# A nanobody against a Bacillus helix-turn-helix regulator

The target was a helix-turn-helix transcriptional regulator from Bacillus, possibly a single domain of a larger protein. Its site was a largely polar surface of helices, loops and strand edges, rich in basic and amide side chains. The binder was a nanobody of 116 residues.

Target sequence: MKRFKVKGCRIKQLLHKNYKTQRQIAEDLGYSVTFINDKANFRTALRLDHAQTFAKYLKCNIEDLYEWEEEGD

Starting nanobody: EVKLVESGGGLVQPGGSLRLSCAASGSGFNLDSMGWYRQTPGKQRDLVADILSDGSTFYGDSVKGRFTISRDNTKNTVYLQMNSLKPEDTAVYYCYGNFGNGDEYWGQGTQVTVSS

Predicted complex (target, then binder):
């Protein structure tokens, strides 16, 4: 069974496509702006509960928040 | 206040190359990322390329292999080398900058037109 790795993060572009700023999502969802910035720049991964919250806010699925790559066999 | 100043746009024939530059100026900034987005009339801004302070890069799918982003942290300047340009790359290219405190900045945009 192949493992998956995150190749990239789509949170910033999804925010921009939804006409939202990092400050806006922080305010709307009750996160700190530092937390949002950290996740948007993929410094740390979202926990699953936060990931569902982001996906719903950004009108997408959890898997859409990231770009995925299967590791080799 | 941080200002982002783009340069290097213009008209080029298909298959040609352009190099965009964006310099960040202003007092007291700490840029986590800089990058480029592009927009055609009536459409949303699409990611072209993003580069973090640690050198990590991300590209939009339509430009992978053709465009290269680089960054000079000593000058707070980002560059976009655009090769093998196609008519569908025609757009206004916006420089984008993002700080660790959540502040986001956009340049005024530079027109890139790929036409014979």
């Amino acid at each position: 069974m192949k493992r998956f790795k995150v190749k990239g993060c789509r949170i910033k572009q999804l925010l921009h496509k939804n006409y939202k700023t990092q400050r806006q999502i922080a305010e709307d969802l009750g996160y700190s702006v530092t937390f949002i910035n950290d996740k948007a720049n993929f410094r740390t991964a979202l926990r699953l509960d936060h990931a569902q919250t982001f996906a719903k806010y950004l009108k997408c699925n959890i898997e859409d928040l990231y770009e995925w790559e299967e590791e080799g066999d | 206040e941080v200002k982002l100043v783009e340069s290097g746009g213009g008209l080029v024939q298909p298959g040609g190359s352009l190099r965009l530059s964006c310099a960040a100026s202003g007092s007291g900034f700490n840029l986590d990322s800089m990058g480029w987005y592009r927009q055609t009339p009536g459409k949303q801004r699409d990611l072209v390329a993003d580069i973090l302070s640690d050198g990590s890069t991300f590209y939009g799918d339509s430009v992978k292999g053709r465009f290269t982003i680089s960054r000079d942290n000593t000058k707070n300047t980002v560059y976009l080398q655009m090769n093998s340009l196609k008519p569908e790359d025609t757009a206004v290219y916006y420089c984008y900058g993002n700080f660790g405190n959540g502040d986001e900045y956009w340049g005024q945009g530079t027109q890139v037109t790929v036409s014979s």

Residues are numbered sequentially along each chain, without an antibody numbering scheme. Every structure and every verdict on binding here was computed, and none was measured.

In the starting model, the nanobody's Ser33 and Asp50 met target Lys12, its Asp32 paired with target Arg43, and its CDR3 ran past target Gln22, Arg23 and Asn37. Each candidate was built on the incumbent, the best design up to that point, and compared with it.

## CDR3 and the surroundings of target Lys12

The first candidate combined Asn98Asp, Phe99Tyr and Gly100Glu in CDR3. It was superior by the score and became the incumbent. Asn98 had hydrogen-bonded to target Asn37, whereas Asp98 formed a salt bridge with target Lys12 and hydrogen bonds to Gln22 and Asn41. Binder Tyr96 also gained a bond to Gln22. Position 99 kept its backbone bond to Asn37, and position 100 still only grazed the target. A carboxylate suits a lysine surrounded by amide donors, making Asp98 the likeliest contributor, though it was not tested alone.

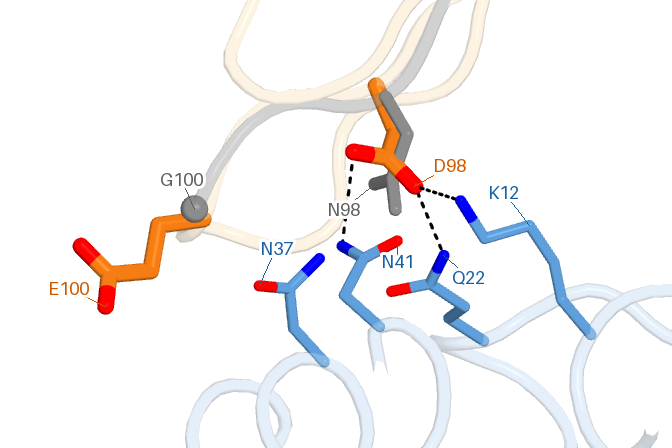
Asn98Asp and Gly100Glu beside target Lys12, Gln22, Asn37 and Asn41, with old side chains gray, new ones orange and target residues blue. Only one of the repeated predictions is pictured each time, with dashes for its possible hydrogen bonds; the description keeps to bonds found in a majority of the models.

Asp32His, Tyr99Gln and Gly102Gln together proved far inferior. The complex could not be modelled with confidence, so only the old contacts offered clues. Histidine removed the charge that had paired with target Arg43, and glutamine added bulk where Gly102 had skimmed the target.

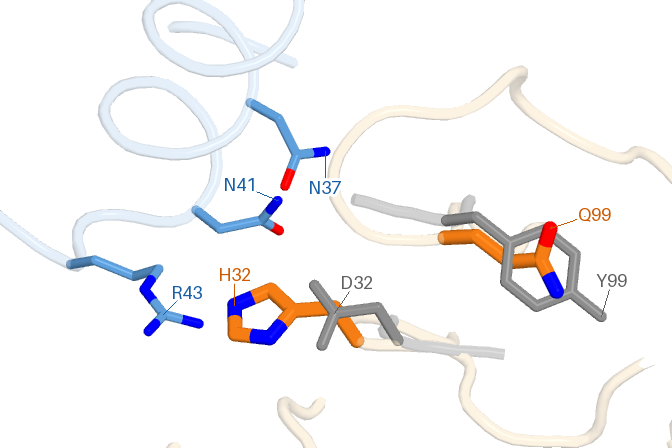
Asp32His and Tyr99Gln with target Asn37, Asn41 and Arg43.

Asp50His, alone in CDR2, was inferior by the score. Histidine rested against target Lys12 where aspartate had formed a salt bridge. Binder Ser33 and Asp98 gained hydrogen bonds, but Tyr37 and Gln44 lost theirs, and Asp32 lost its pairing with target Arg43. The lysine apparently favored a charged partner over simple contact.

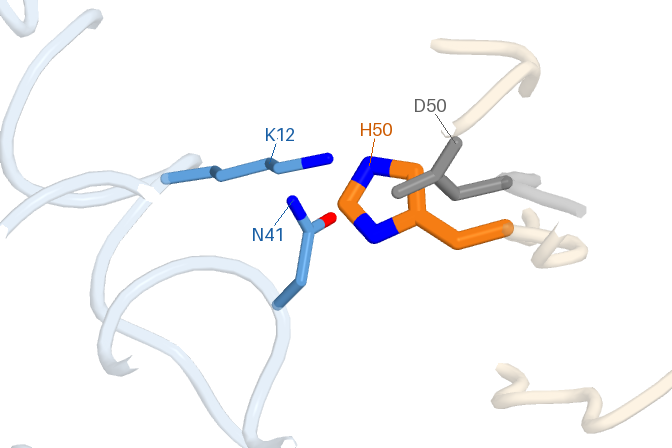
Asp50His beside target Lys12 and Asn41.

With Ser33Val in CDR1, the candidate was far inferior and had no reliable placement. Serine had hydrogen-bonded to target Lys12. Valine has no hydroxyl and is branched, so lost bonding, crowding or both could have been responsible.

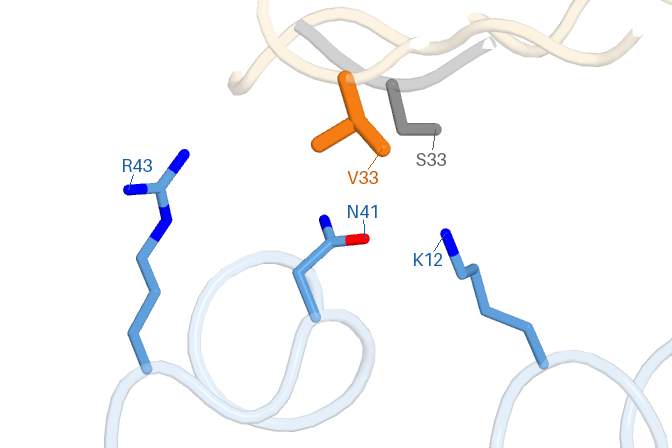
Ser33Val near target Lys12, Asn41 and Arg43.

Asp32Glu, Ser33Tyr and Leu52Val also scored as far inferior, leaving the binding arrangement uncertain. Tyrosine offered a hydroxyl, but on a large ring that probably could not take serine's place beside target Lys12. The longer acid facing target Arg43 and the shorter side chain facing Asn41 may have contributed.

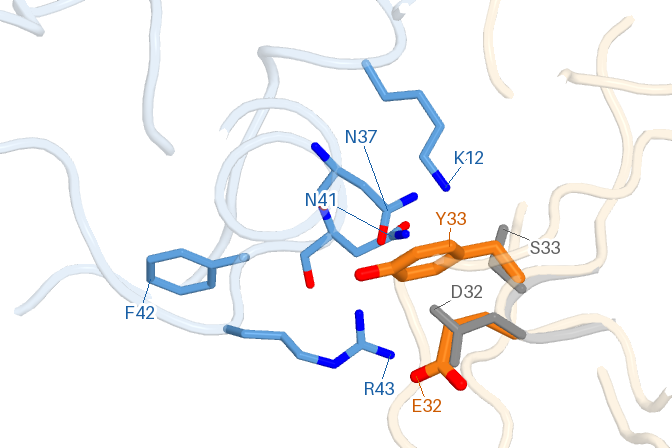
Ser33Tyr and Asp32Glu, overlaid on the earlier design's pose, with target Lys12, Asn37, Asn41, Phe42 and Arg43.

Pairing Phe29Ser with Asp98Glu gave a far inferior candidate with no dependable model. Glutamate kept the charge, but its extra carbon may have spoiled the fit among target Lys12, Gln22 and Asn41. Binder Phe29 had made no consistent target contact, although it could have supported the shape of CDR1.

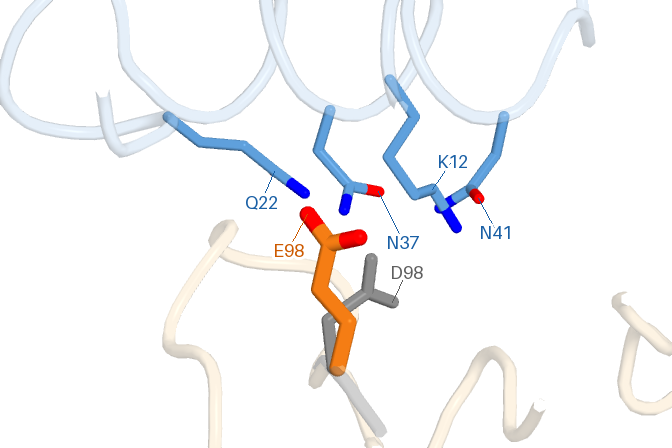
Asp98Glu, overlaid on the earlier design's pose, among target Lys12, Gln22, Asn37 and Asn41.

Phe58Ser, Tyr96Glu and Glu100Asn were jointly inferior, and the candidate's position on the target was unresolved. Tyr96 had lain against target Lys12 and His16 while bonding to Gln22, and Phe58 had covered target Gly8. Losing these aromatic surfaces plausibly mattered more than altering the marginal contact at position 100.

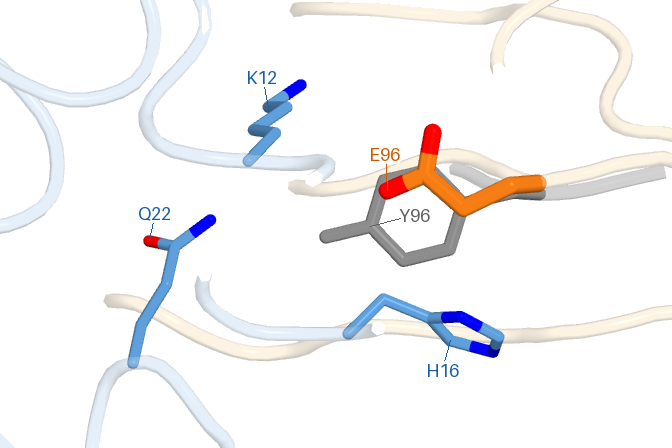
Tyr96Glu with target Lys12, His16 and Gln22.

## CDR3 along target Gln22, Arg23 and Asn37

Gly102Leu by itself was far inferior by the score, with no trustworthy complex predicted. Glycine had only brushed target Gln22, Arg23 and Val33. Its value may have lain in leaving room, or in allowing a backbone turn that other residues adopt poorly.

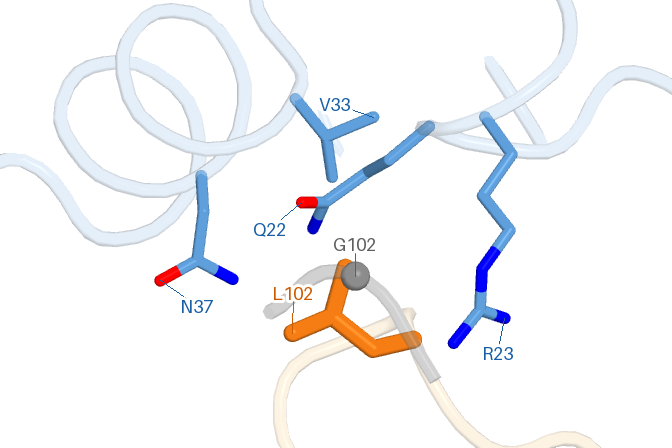
Gly102Leu beside target Gln22, Arg23, Val33 and Asn37.

A candidate carrying Asp32Leu and Gly102Ser came out inferior and likewise lacked a secure placement. Leucine could not replace the salt bridge to target Arg43, and even serine may have been unwelcome at position 102. The two effects could not be separated.

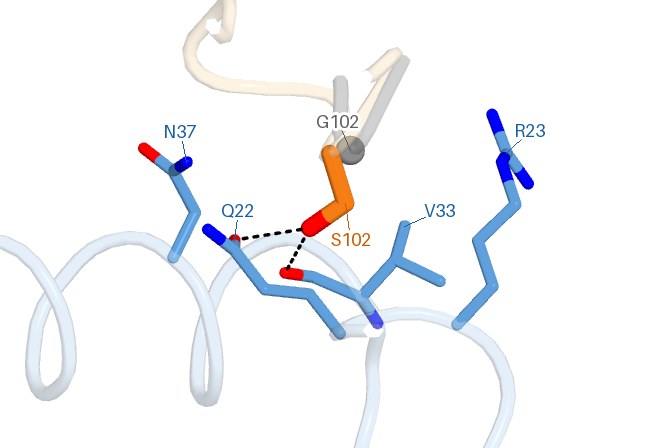
Gly102Ser beside target Gln22, Arg23, Val33 and Asn37.

The score rated Asp98Val with Tyr99Gly far inferior, and the modelled docking was unreliable. Valine could make none of aspartate's polar bonds to target Lys12, Gln22 and Asn41. Glycine could in principle retain the backbone bond to Asn37, but may have loosened the loop.

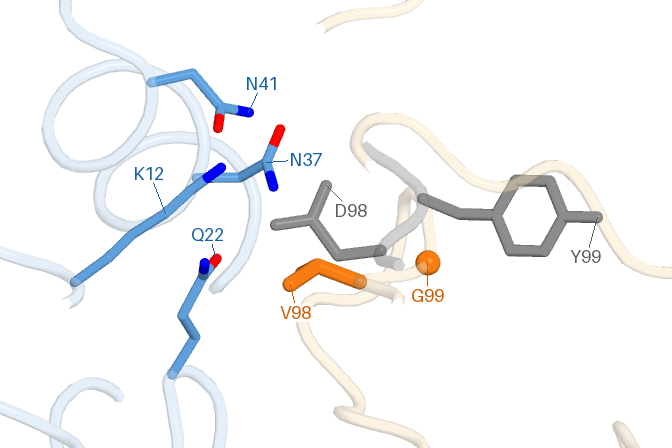
Asp98Val and Tyr99Gly with target Lys12, Gln22, Asn37 and Asn41.

Leu52Asp, Tyr96Asp and Asp98Ser made a far inferior combination whose contacts could not be established. It removed the leucine lying on target Asn41, the ring lying on Lys12 and His16, and CDR3's salt bridge to Lys12. Acids placed elsewhere near this basic surface evidently did not compensate.

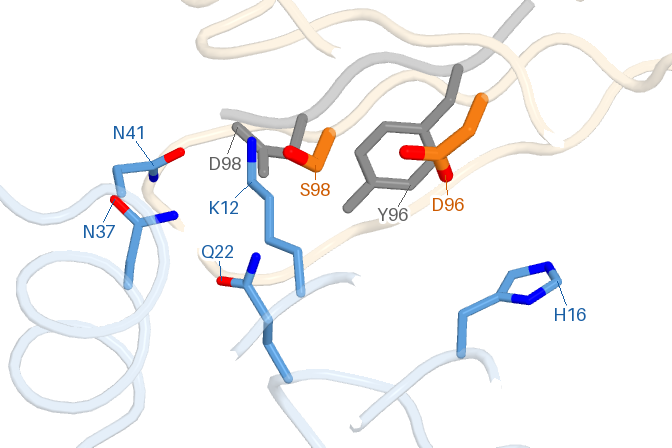
Asp98Ser and Tyr96Asp with target Lys12, His16, Gln22, Asn37 and Asn41.

Asp32Glu, Phe58Asn and Tyr99Phe yielded an inferior candidate. Glu32 preserved the salt bridge to target Arg43, Phe99 preserved the backbone bond to Asn37, and binder Asp98 gained a bond to Asn37. However, Asn58 lost phenylalanine's contact with target Gly8, and binder Asp50 lost its salt bridge to Lys12. These losses offered the likeliest explanation.

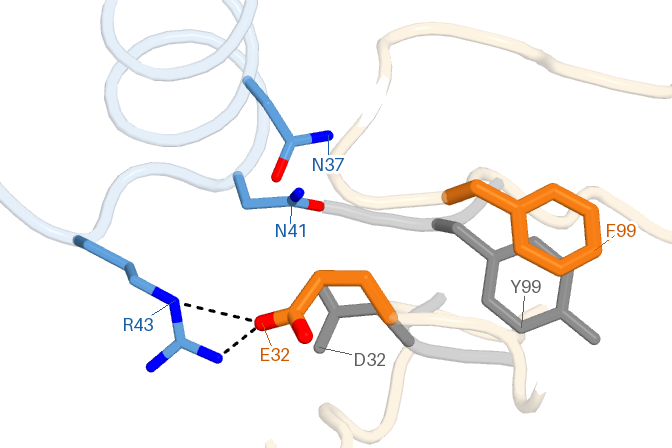
Asp32Glu and Tyr99Phe with target Asn37, Asn41 and Arg43.

When Asp98Glu was joined by Tyr99Leu, the result was far inferior, without a credible bound geometry. Position 99 had bonded through its backbone, which leucine retains, so suspicion again fell on the longer acid facing target Lys12, though it remained unproven.

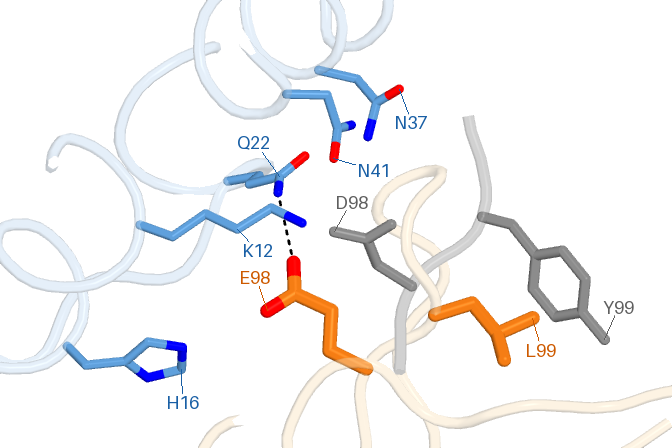
Asp98Glu and Tyr99Leu with target Lys12, His16, Gln22, Asn37 and Asn41.

Asp32Tyr, Asp98Leu and Gly102Trp left the candidate far inferior by the score and its orientation in doubt. They removed the acids facing target Arg43 and Lys12 and put a large ring in glycine's place. Any of these could have disrupted the interface.

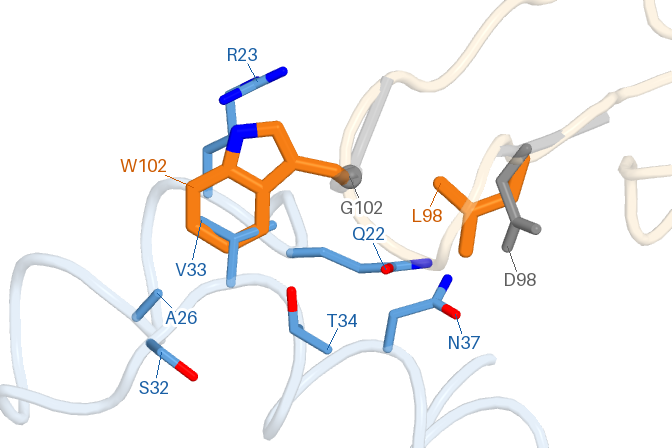
Asp98Leu and Gly102Trp, overlaid on the earlier design's pose, with target Gln22, Arg23, Val33, Thr34 and Asn37.

Tyr99Asn alone was superior and supplied the new incumbent. The backbone bond to target Asn37 persisted, binder Asp98 gained a bond to the same residue, and binder Tyr37 lost contact with target Gln13. That added bond had also appeared in inferior candidates, so the contacts did not fully explain the improvement. Asparagine may have suited the loop's shape.

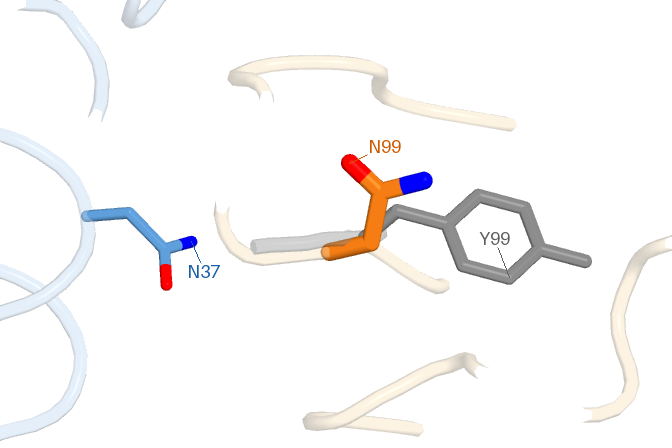
Tyr99Asn beside target Asn37.

## The flanking arginines and the center between them

Asp32Ser with Ser56Arg was superior by the score, and both changes were carried forward. Ser32 exchanged aspartate's salt bridge and packing with target Arg43 for hydrogen bonds to Arg43 and Asn37. In CDR2, Arg56 reached the backbone of target Phe42, where serine had made no lasting contact. Either change could have produced the gain, but an acid at position 32 was dispensable in this pairing.

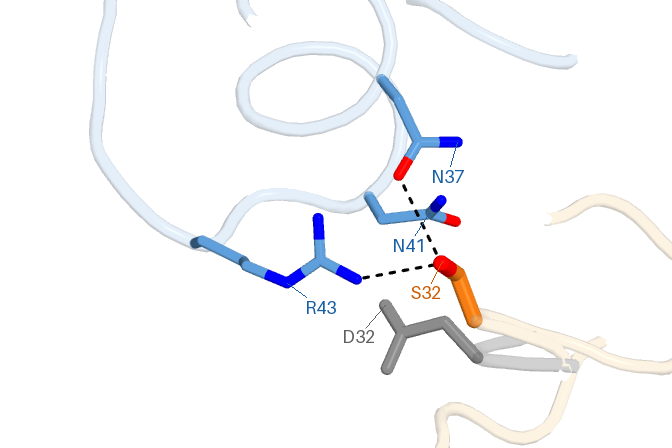
Asp32Ser with target Asn37, Asn41 and Arg43.

Ser33Val, Asp50Ser and Asp98Glu were far inferior as a set, and no convincing complex emerged. Each altered a polar partner of target Lys12, and Ser33Val had already been damaging alone. The result fitted a need for short, precisely placed polar groups around that lysine.

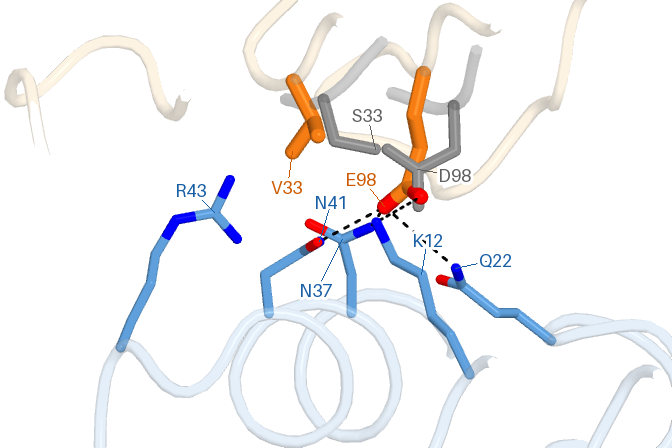
Asp98Glu and Ser33Val with target Lys12, Gln22, Asn37, Asn41 and Arg43.

Asp54Glu, Asn101Phe and Asp103Trp produced a superior candidate, which took over as incumbent. Glu54 formed a salt bridge with target Arg43, which the shorter aspartate had not steadily reached. Phe101 kept the backbone bond to target Arg23, while Trp103 traded a salt bridge for packing against that arginine, a common partner for aromatic rings. Binder Ser32 added bonds to target Asn41 and Arg43, and Leu52 came against Arg43. Binder Tyr37 lost its bond to target His16, and Gln44 and Phe58 lost contact with target Tyr19 and Gly8, respectively. No single change could be credited.

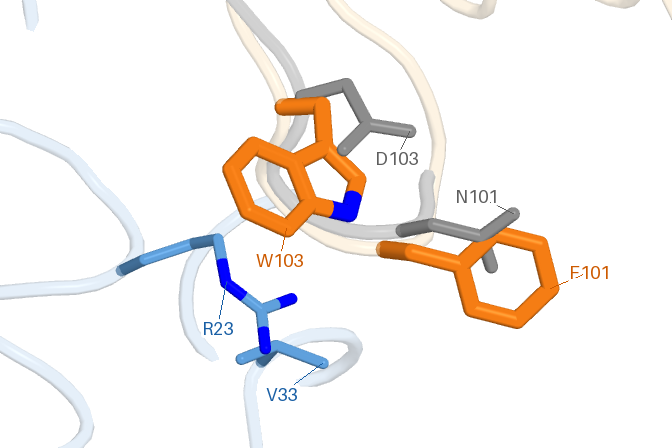
Asn101Phe and Asp103Trp beside target Arg23 and Val33.

## The whole interface

This incumbent was the best design overall, far superior to the start by the score, with a confidently predicted interface. It carried Asp32Ser, Asp54Glu, Ser56Arg, Asn98Asp, Phe99Asn, Gly100Glu, Asn101Phe and Asp103Trp.

Final nanobody: EVKLVESGGGLVQPGGSLRLSCAASGSGFNLSSMGWYRQTPGKQRDLVADILSEGRTFYGDSVKGRFTISRDNTKNTVYLQMNSLKPEDTAVYYCYGDNEFGWEYWGQGTQVTVSS

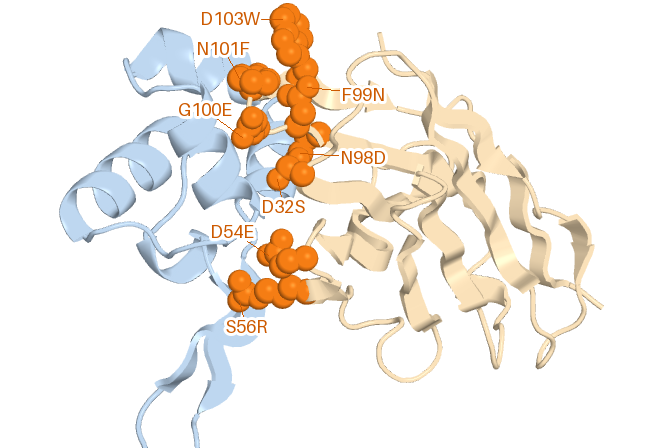
The final complex, with the target pale blue, the nanobody pale orange and side chains differing from the start as orange spheres.

The predictions favored a compact polar setting for target Lys12: a small hydroxyl at binder position 33 and short acids at 50 and 98, with Asp98 also bonding to target Gln22, Asn37 and Asn41. Beside it, binder Tyr37, Tyr96 and Trp106 laid aromatic surfaces on target His16, to which Glu104 hydrogen-bonded. In CDR3, asparagine was favored over tyrosine at 99, and glycine was best retained at 102.

At the flanks, the favored combinations gave target Arg43 a small hydrogen-bonding residue at binder position 32, a leucine at 52 and a long acid at 54. Target Phe42 received a backbone bond from Arg56 and packing from Phe58, and target Arg23 an aromatic neighbor at 103.

The clearest things to avoid, each predicted from a single change, were histidine at 50, valine at 33 and leucine at 102. Every candidate that replaced Asp98, Tyr96 or Phe58 was also inferior, although always in company with other changes.